The starting design is a 113-residue nanobody set against the helices of a four helix bundle protein from the Bacillus cereus group. Nothing here has been made or tested: structures and outcomes alike are computed.

Target: MIDVKDPVFISYCESLIDKTYKILPLYEEKNVGLASNIESLVIEVFGLHRVIDKLRLSAEYVTLVSTLKALEIYIKEDVISHREIKREVFKCIGLIKKIREVAMQSGE

Starting nanobody: DVQLQASGGGSVQAGGSLRLSCVASQNVSDFDYTGWYRQVPGSQRERVALIILNVPFYAGSVEGRFTISRDNAKNSIYLQMNNLKPEDSAVYYCRASLGGTYWGQGTQVTVSS

In silico complex, binder last:
Amino acid sequence: MIDVKDPVFISYCESLIDKTYKILPLYEEKNVGLASNIESLVIEVFGLHRVIDKLRLSAEYVTLVSTLKALEIYIKEDVISHREIKREVFKCIGLIKKIREVAMQSGE
Amino acid sequence: DVQLQASGGGSVQAGGSLRLSCVASQNVSDFDYTGWYRQVPGSQRERVALIILNVPFYAGSVEGRFTISRDNAKNSIYLQMNNLKPEDSAVYYCRASLGGTYWGQGTQVTVSS
Repeated sequence: MIDVKDPVFISYCESLIDKTYKILPLYEEKNVGLASNIESLVIEVFGLHRVIDKLRLSAEYVTLVSTLKALEIYIKEDVISHREIKREVFKCIGLIKKIREVAMQSGE
Repeated sequence: DVQLQASGGGSVQAGGSLRLSCVASQNVSDFDYTGWYRQVPGSQRERVALIILNVPFYAGSVEGRFTISRDNAKNSIYLQMNNLKPEDSAVYYCRASLGGTYWGQGTQVTVSS
């Protein structure tokens, strides 16, 4: 079980921001793998609660998982506009940054 | 197999309120997600609201006016619709996902100006 204060988790948040941001170019190029990419990301992020201690207590984490799942649903159903997906992607990035900031502020 | 029964539609004046209900045949807490969609004749069904892990998501056209909720004890999903406008007139459908997609029958909402 890894603590949210662990430097590995903080560094992982940076990688997660990059993966999340890349949803936008995949959407813009109409990449047929976008839905699968988001589905994999949902599975990866949701799975963190099994290895990161107390992560499920974070409202930011629950909202992040829910928003990524919403994006997966929207893409699979072809019901999201470019403006909407951009908004939701930046919302996810903001949530990851807040999770990382809280972890850095824990006074390692 | 999941069965959904939607109700609560009707006719109201603009500015009025309605509450839609959707009763499920099993615990609503078991669903991957739930939501409400609406459809005007000749158009595609559009998303109105979703609940995913207790987090609500709304279409921009209804945000601030509609509230999606659920009551696990009653196996029910609700859509509270306030400050209704004529453009909200549609057939409303509840939706649930549990390994597959399930739809309720529609309930008509008519908002007169």

Numbering is sequential along each chain. The binder's CDR2 makes most of the contacts: I52 touches target S66, K69 and A70, L53 meets V65, V55 meets S66, and F57 covers S66, T67 and A70. In CDR1, Y33 rests on target I73, and framework R47 lies against target Y74. Target E77 takes a hydrogen bond from framework Y37 and a salt bridge from R95 in CDR3. Each trial alters the baseline, the best design so far.

## Trial 1

Problem: Would F to E at CDR2 position 57 loosen the predicted grip?

Solution: Yes, it would loosen. F57 covers target S66, T67 and A70, while the variant has no reliable pose. A carboxylate probably suits this uncharged patch poorly. The baseline stays.

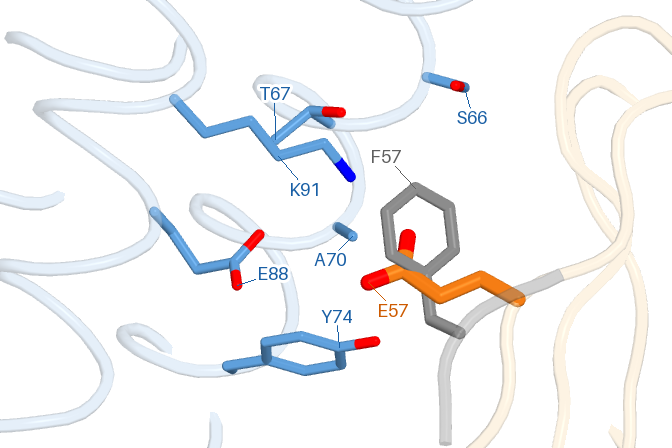
F to E at position 57 near target S66, T67 and A70, with the old side chain gray, the new orange and target residues blue. Dashes in these pictures mark polar contacts in a single prediction; some don't hold up in repeat predictions, and the text doesn't count them.

## Trial 2

Problem: Is predicted binding enhanced by Y to F at CDR1 position 33 with L to Y at CDR2 position 50?

Solution: No, it is diminished. In the baseline, Y33 rests on target I73 and L50 grazes target Y74. The variant cannot be placed confidently, and either the lost hydroxyl or the added bulk could be responsible.

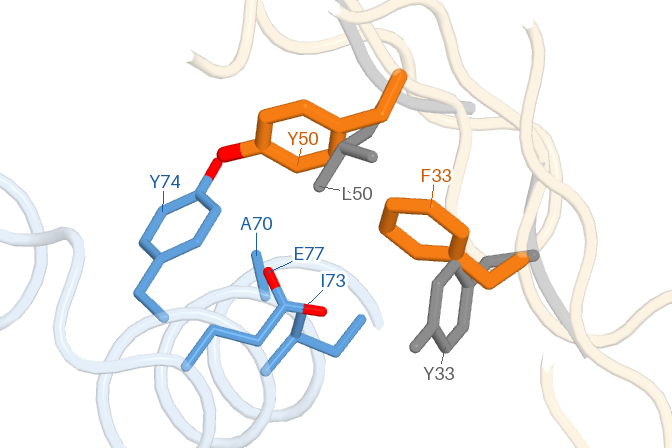
Y to F at position 33 and L to Y at 50, overlaid on the earlier pose near target I73 and Y74.

## Trial 3

Problem: True or false: I to F at position 52 with L to I at 53, both in CDR2, would boost predicted affinity.

Solution: False; it goes down. I52 fits against target S66, K69 and A70, hydrogen bonding to S66 through backbone, and L53 meets target V65. The variant's placement is uncertain. Both side chains stay hydrophobic, so shape may be the difficulty.

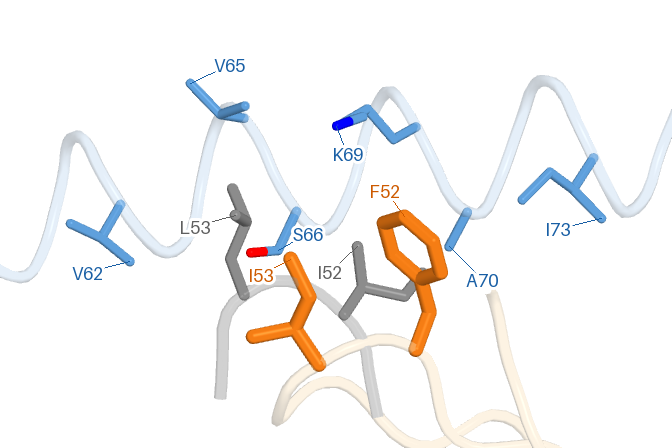
I to F at position 52 and L to I at 53, near target V65, S66, K69 and A70.

## Trial 4

Problem: With V to Y at CDR2 position 55, would the modelled binder lose grip?

Solution: Yes, its grip would slacken. V55 sits against target S66, and tyrosine leaves no dependable pose. The ring may be too large to lie so near the helix.

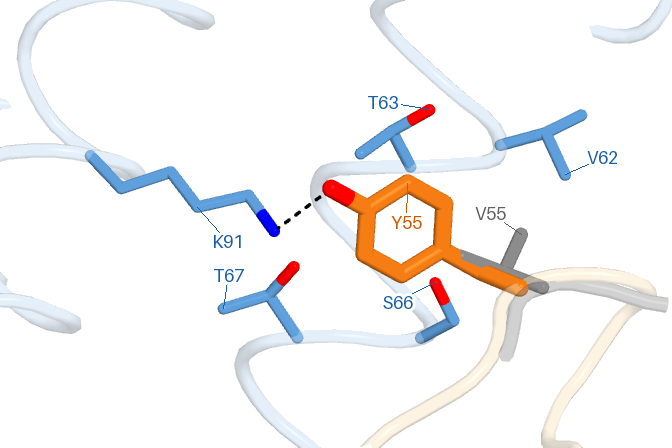
V to Y at position 55, near target T63, S66 and T67.

## Trial 5

Problem: Does L to D at CDR2 position 53 with R to L at CDR3 position 95 enhance computed binding?

Solution: No, it diminishes it, and the pose becomes uncertain. The pair removes both the leucine on target V65 and the charge that pairs with target E77. Either loss could matter.

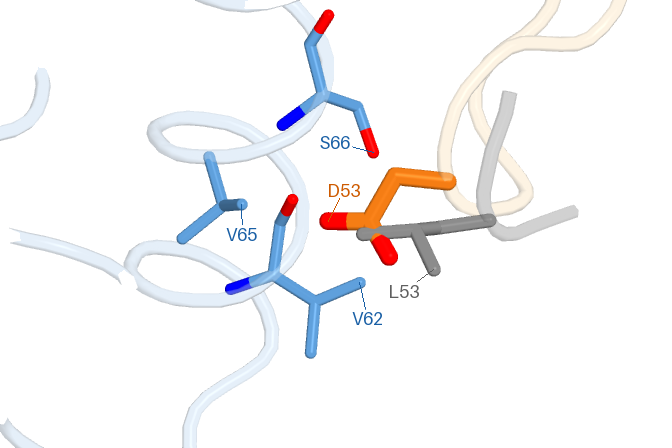
L to D at position 53, overlaid on the earlier pose near target V62, V65 and S66.

## Trial 6

Problem: True or false: Y to W at CDR1 position 33 with S to N at CDR3 position 97 would raise predicted affinity.

Solution: True, it goes up, and this becomes the baseline. W33 rests on target I73 as tyrosine does, while position 97 makes no steady contact before or after. The broader ring may cover isoleucine better, but the two mutations' effects cannot be separated.

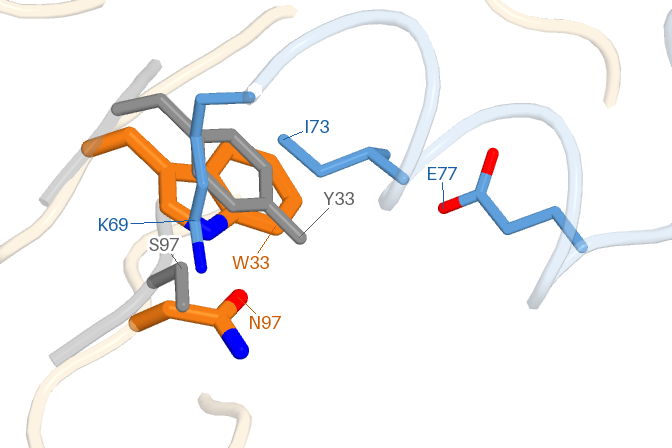
Y to W at position 33 and S to N at 97, with target K69, I73 and E77.

## Trial 7

Problem: Would F to W at CDR2 position 57 cost the binder predicted grip?

Solution: Yes, a great deal. Phenylalanine's fit on target S66, T67 and A70 gives way to an unreliable pose. The site may lack room for a double ring.

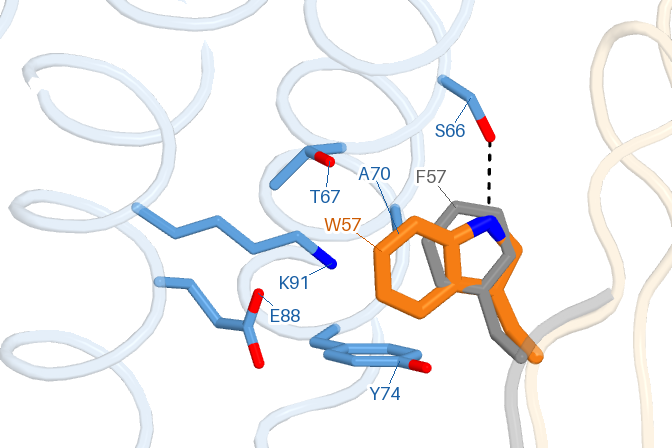
F to W at position 57, near target S66, T67 and A70.

## Trial 8

Problem: Is modelled binding enhanced by L to I at position 50 with L to G at 53, both in CDR2?

Solution: No, it is greatly diminished. The baseline's L50 now lies on target I73 and its L53 on V65, but the variant has no trustworthy placement. Isoleucine shifts a branch, and glycine removes a side chain and frees the backbone; either could unsettle the loop.

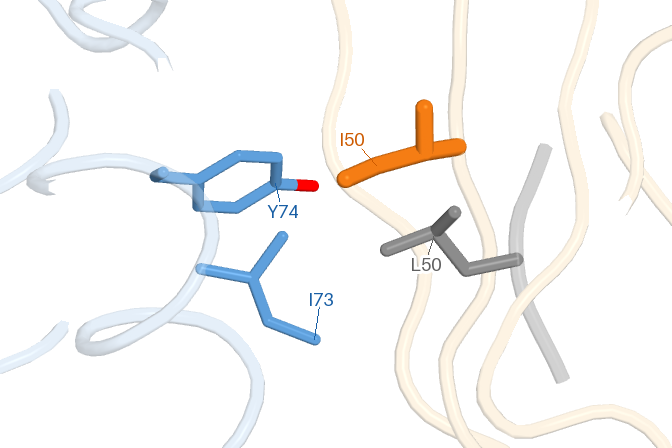
L to I at position 50, near target I73 and Y74.

## Trial 9

Problem: True or false: N to H at CDR3 position 97 would boost computed affinity.

Solution: True, it rises, and H97 joins the baseline. Neither residue touches the target steadily, so the contacts do not explain the gain.

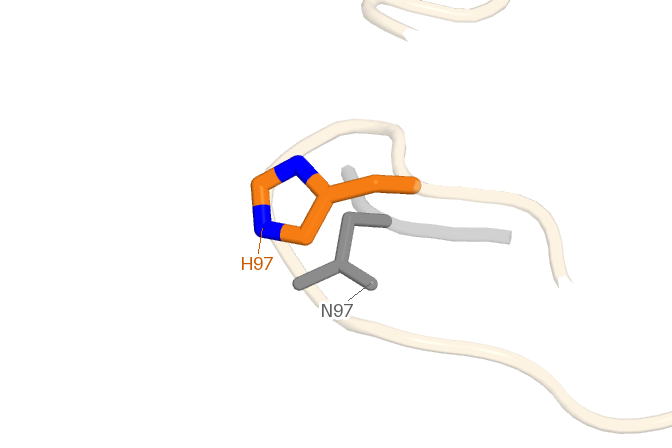
N to H at position 97, with no target residue near enough to draw.

## Trial 10

Problem: With F to H at CDR2 position 57, would the predicted grip loosen?

Solution: No, it would tighten greatly, and H57 is carried forward. Histidine keeps phenylalanine's contacts with target S66, T67 and A70 and adds a hydrogen bond to S66. A compact ring with polar nitrogens seems to suit this partly polar patch better than glutamate or bulky tryptophan.

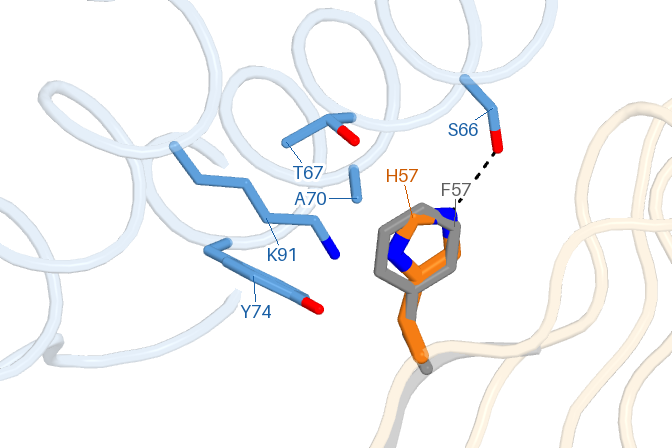
F to H at position 57, near target S66, T67 and A70.

## Trial 11

Problem: Does L to A at CDR2 position 53 enhance predicted binding?

Solution: No, it weakens it, so leucine stays. L53 lies against target V65 and S66, whereas alanine only brushes target V62. A methyl group is probably too short to replace that hydrophobic contact.

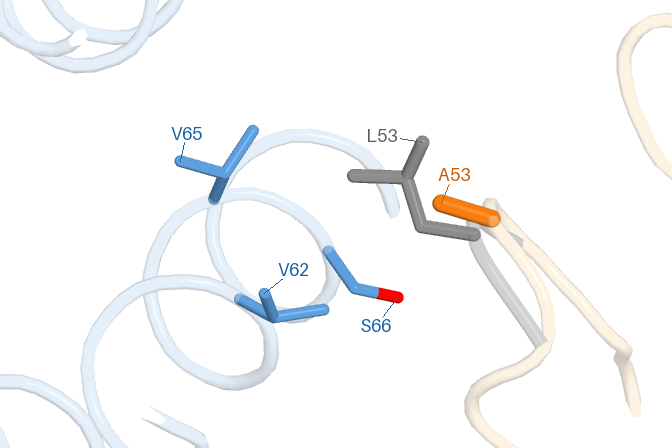
L to A at position 53, near target V62, V65 and S66.

## Trial 12

Problem: True or false: F to L at CDR1 position 31 would lift modelled affinity.

Solution: False; it stays about level, and the baseline keeps F31. Neither side chain makes lasting contact with the target, which fits the lack of effect.

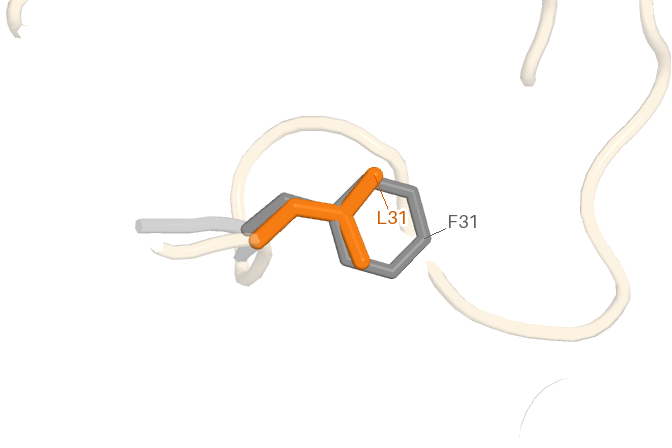
F to L at position 31, with no target residue within drawing range.

## Trial 13

Problem: Would W to D at CDR1 position 33 with R to D at CDR3 position 95 loosen the computed grip?

Solution: Yes, sharply. D33 hardly reaches target I73, which tryptophan covers, and D95 replaces the salt bridge to target E77 with a nearby like charge. Binder R47 picks up a bridge to E77 and L50 meets target Y74, apparently without making up for these losses.

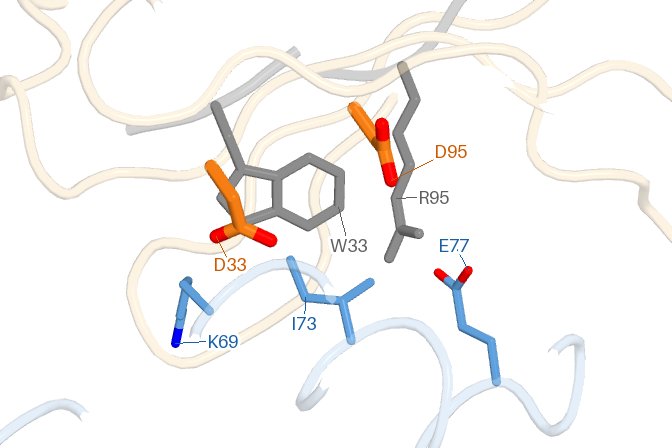
W to D at position 33 and R to D at 95, near target K69, I73 and E77.

## Trial 14

Problem: Is predicted binding enhanced by V to T at CDR2 position 55 with R to Q at CDR3 position 95?

Solution: No, it is much diminished. T55 keeps valine's contact with target S66 but loses T63, and neutral Q95 gives up the bridge to target E77. Binder I52 shifts its packing from S66 to I73, L50 leaves I73, and L53 gains K69. The lost charge is a plausible cause, though not isolated here.

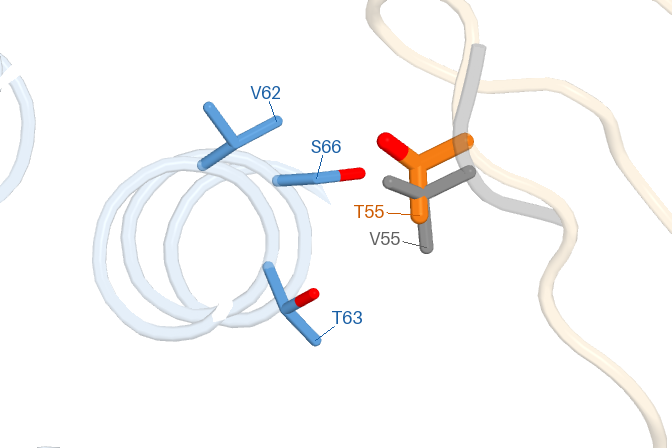
V to T at position 55, near target V62, T63 and S66.

## Trial 15

Problem: True or false: L to P at position 53 with V to L at 55, both in CDR2, would boost expected affinity.

Solution: False; it falls steeply. P53 loses leucine's hold on target V65 and S66, although L55 adds target V62 to T63 and S66. Binder I52 stops packing against S66, L50 gains target Y74, and R47 bridges to target E84 while nearing the like-charged R87. Proline's rigid backbone may distort the loop.

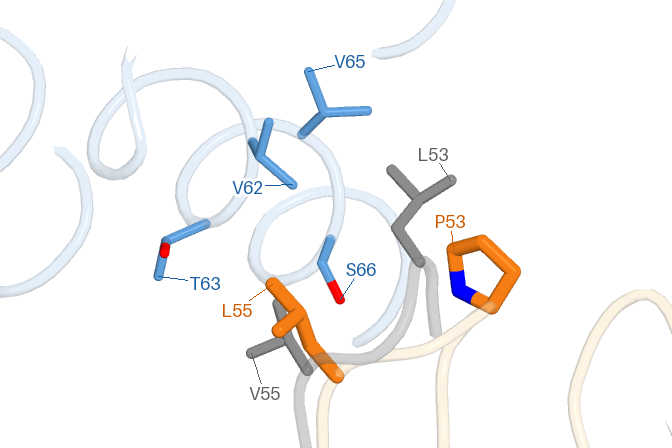
L to P at position 53 and V to L at 55, near target V62, T63, V65 and S66.

## Trial 16

Problem: Would H to N at CDR3 position 97 weaken the predicted grip?

Solution: No, it stays about the same, and H97 remains. Neither residue holds a target contact. This reverses trial 9 without a matching loss, so histidine's advantage is uncertain now that H57 is present.

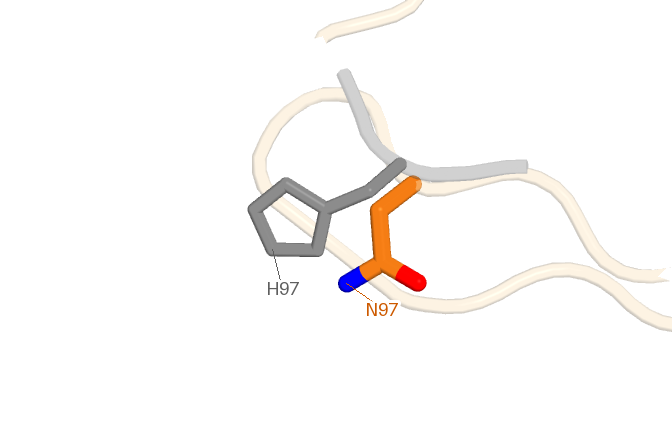
H to N at position 97, with no target residue close enough to show.

## Trial 17

Problem: Does T to V at CDR1 position 34 with I to V at CDR2 position 52 enhance modelled binding?

Solution: No, it is essentially unaltered, so neither is kept. Position 34 stays out of steady contact. The shorter V52 stops packing against target S66 but retains the backbone hydrogen bond and its contacts with K69 and A70. Binder Y37 and R47 gain contact with target V79, R47 also through a backbone hydrogen bond, perhaps offsetting the loss.

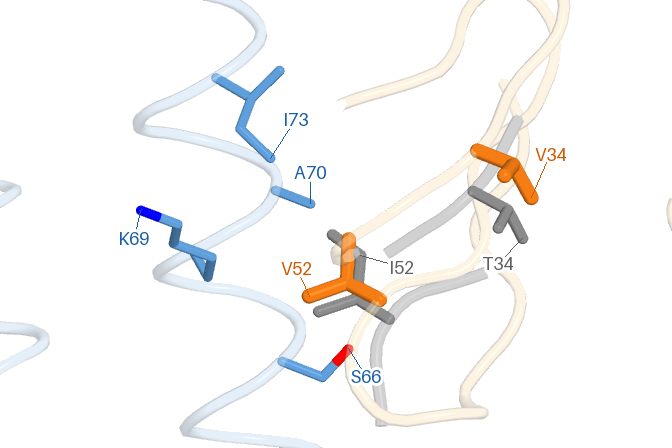
I to V at position 52 and T to V at 34, with target S66, K69, A70 and I73.

## Trial 18

Problem: True or false: R to Y at CDR3 position 95 would raise predicted affinity.

Solution: False; it drops heavily. Arginine's salt bridge to target E77 disappears, and tyrosine finds no steady partner, though binder W33 gains contact with target K69. As a lone mutation, this is the clearest sign that the charge pair matters.

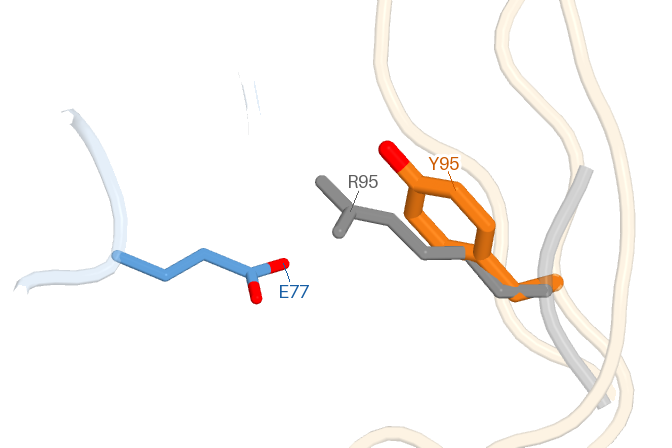
R to Y at position 95, near target E77.

## What the target wants

The best design comes from trial 10, with Y to W at position 33, F to H at 57 and S to H at 97. It has a confidently modelled interface and is predicted to bind far better than the start.

Final nanobody: DVQLQASGGGSVQAGGSLRLSCVASQNVSDFDWTGWYRQVPGSQRERVALIILNVPHYAGSVEGRFTISRDNAKNSIYLQMNNLKPEDSAVYYCRAHLGGTYWGQGTQVTVSS

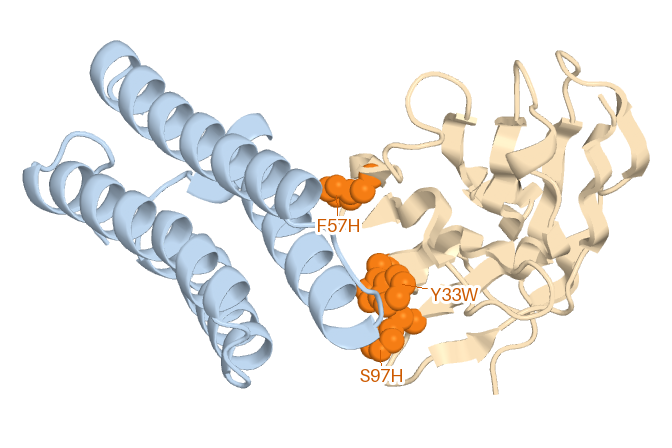
The final complex, with the target pale blue, the binder pale orange and side chains that differ from the start as orange spheres.

The predictions favor a close-fitting CDR2 around target S66. Binder position 57 does best with histidine, a small ring that can hydrogen bond there. Position 52 suits isoleucine or perhaps valine against target K69 and A70, position 53 suits leucine on V65, and position 55 suits compact valine on T63 and S66. Further along, binder W33 and L50 give target I73 hydrophobic cover, R47 lies on Y74, and R95 supplies the positive charge for E77. Binder positions 31, 34 and 97 make no steady contact.

The predictions disfavor glutamate or tryptophan at binder position 57, tyrosine at 55, shortening the leucine at 53, and giving up the arginine at 95.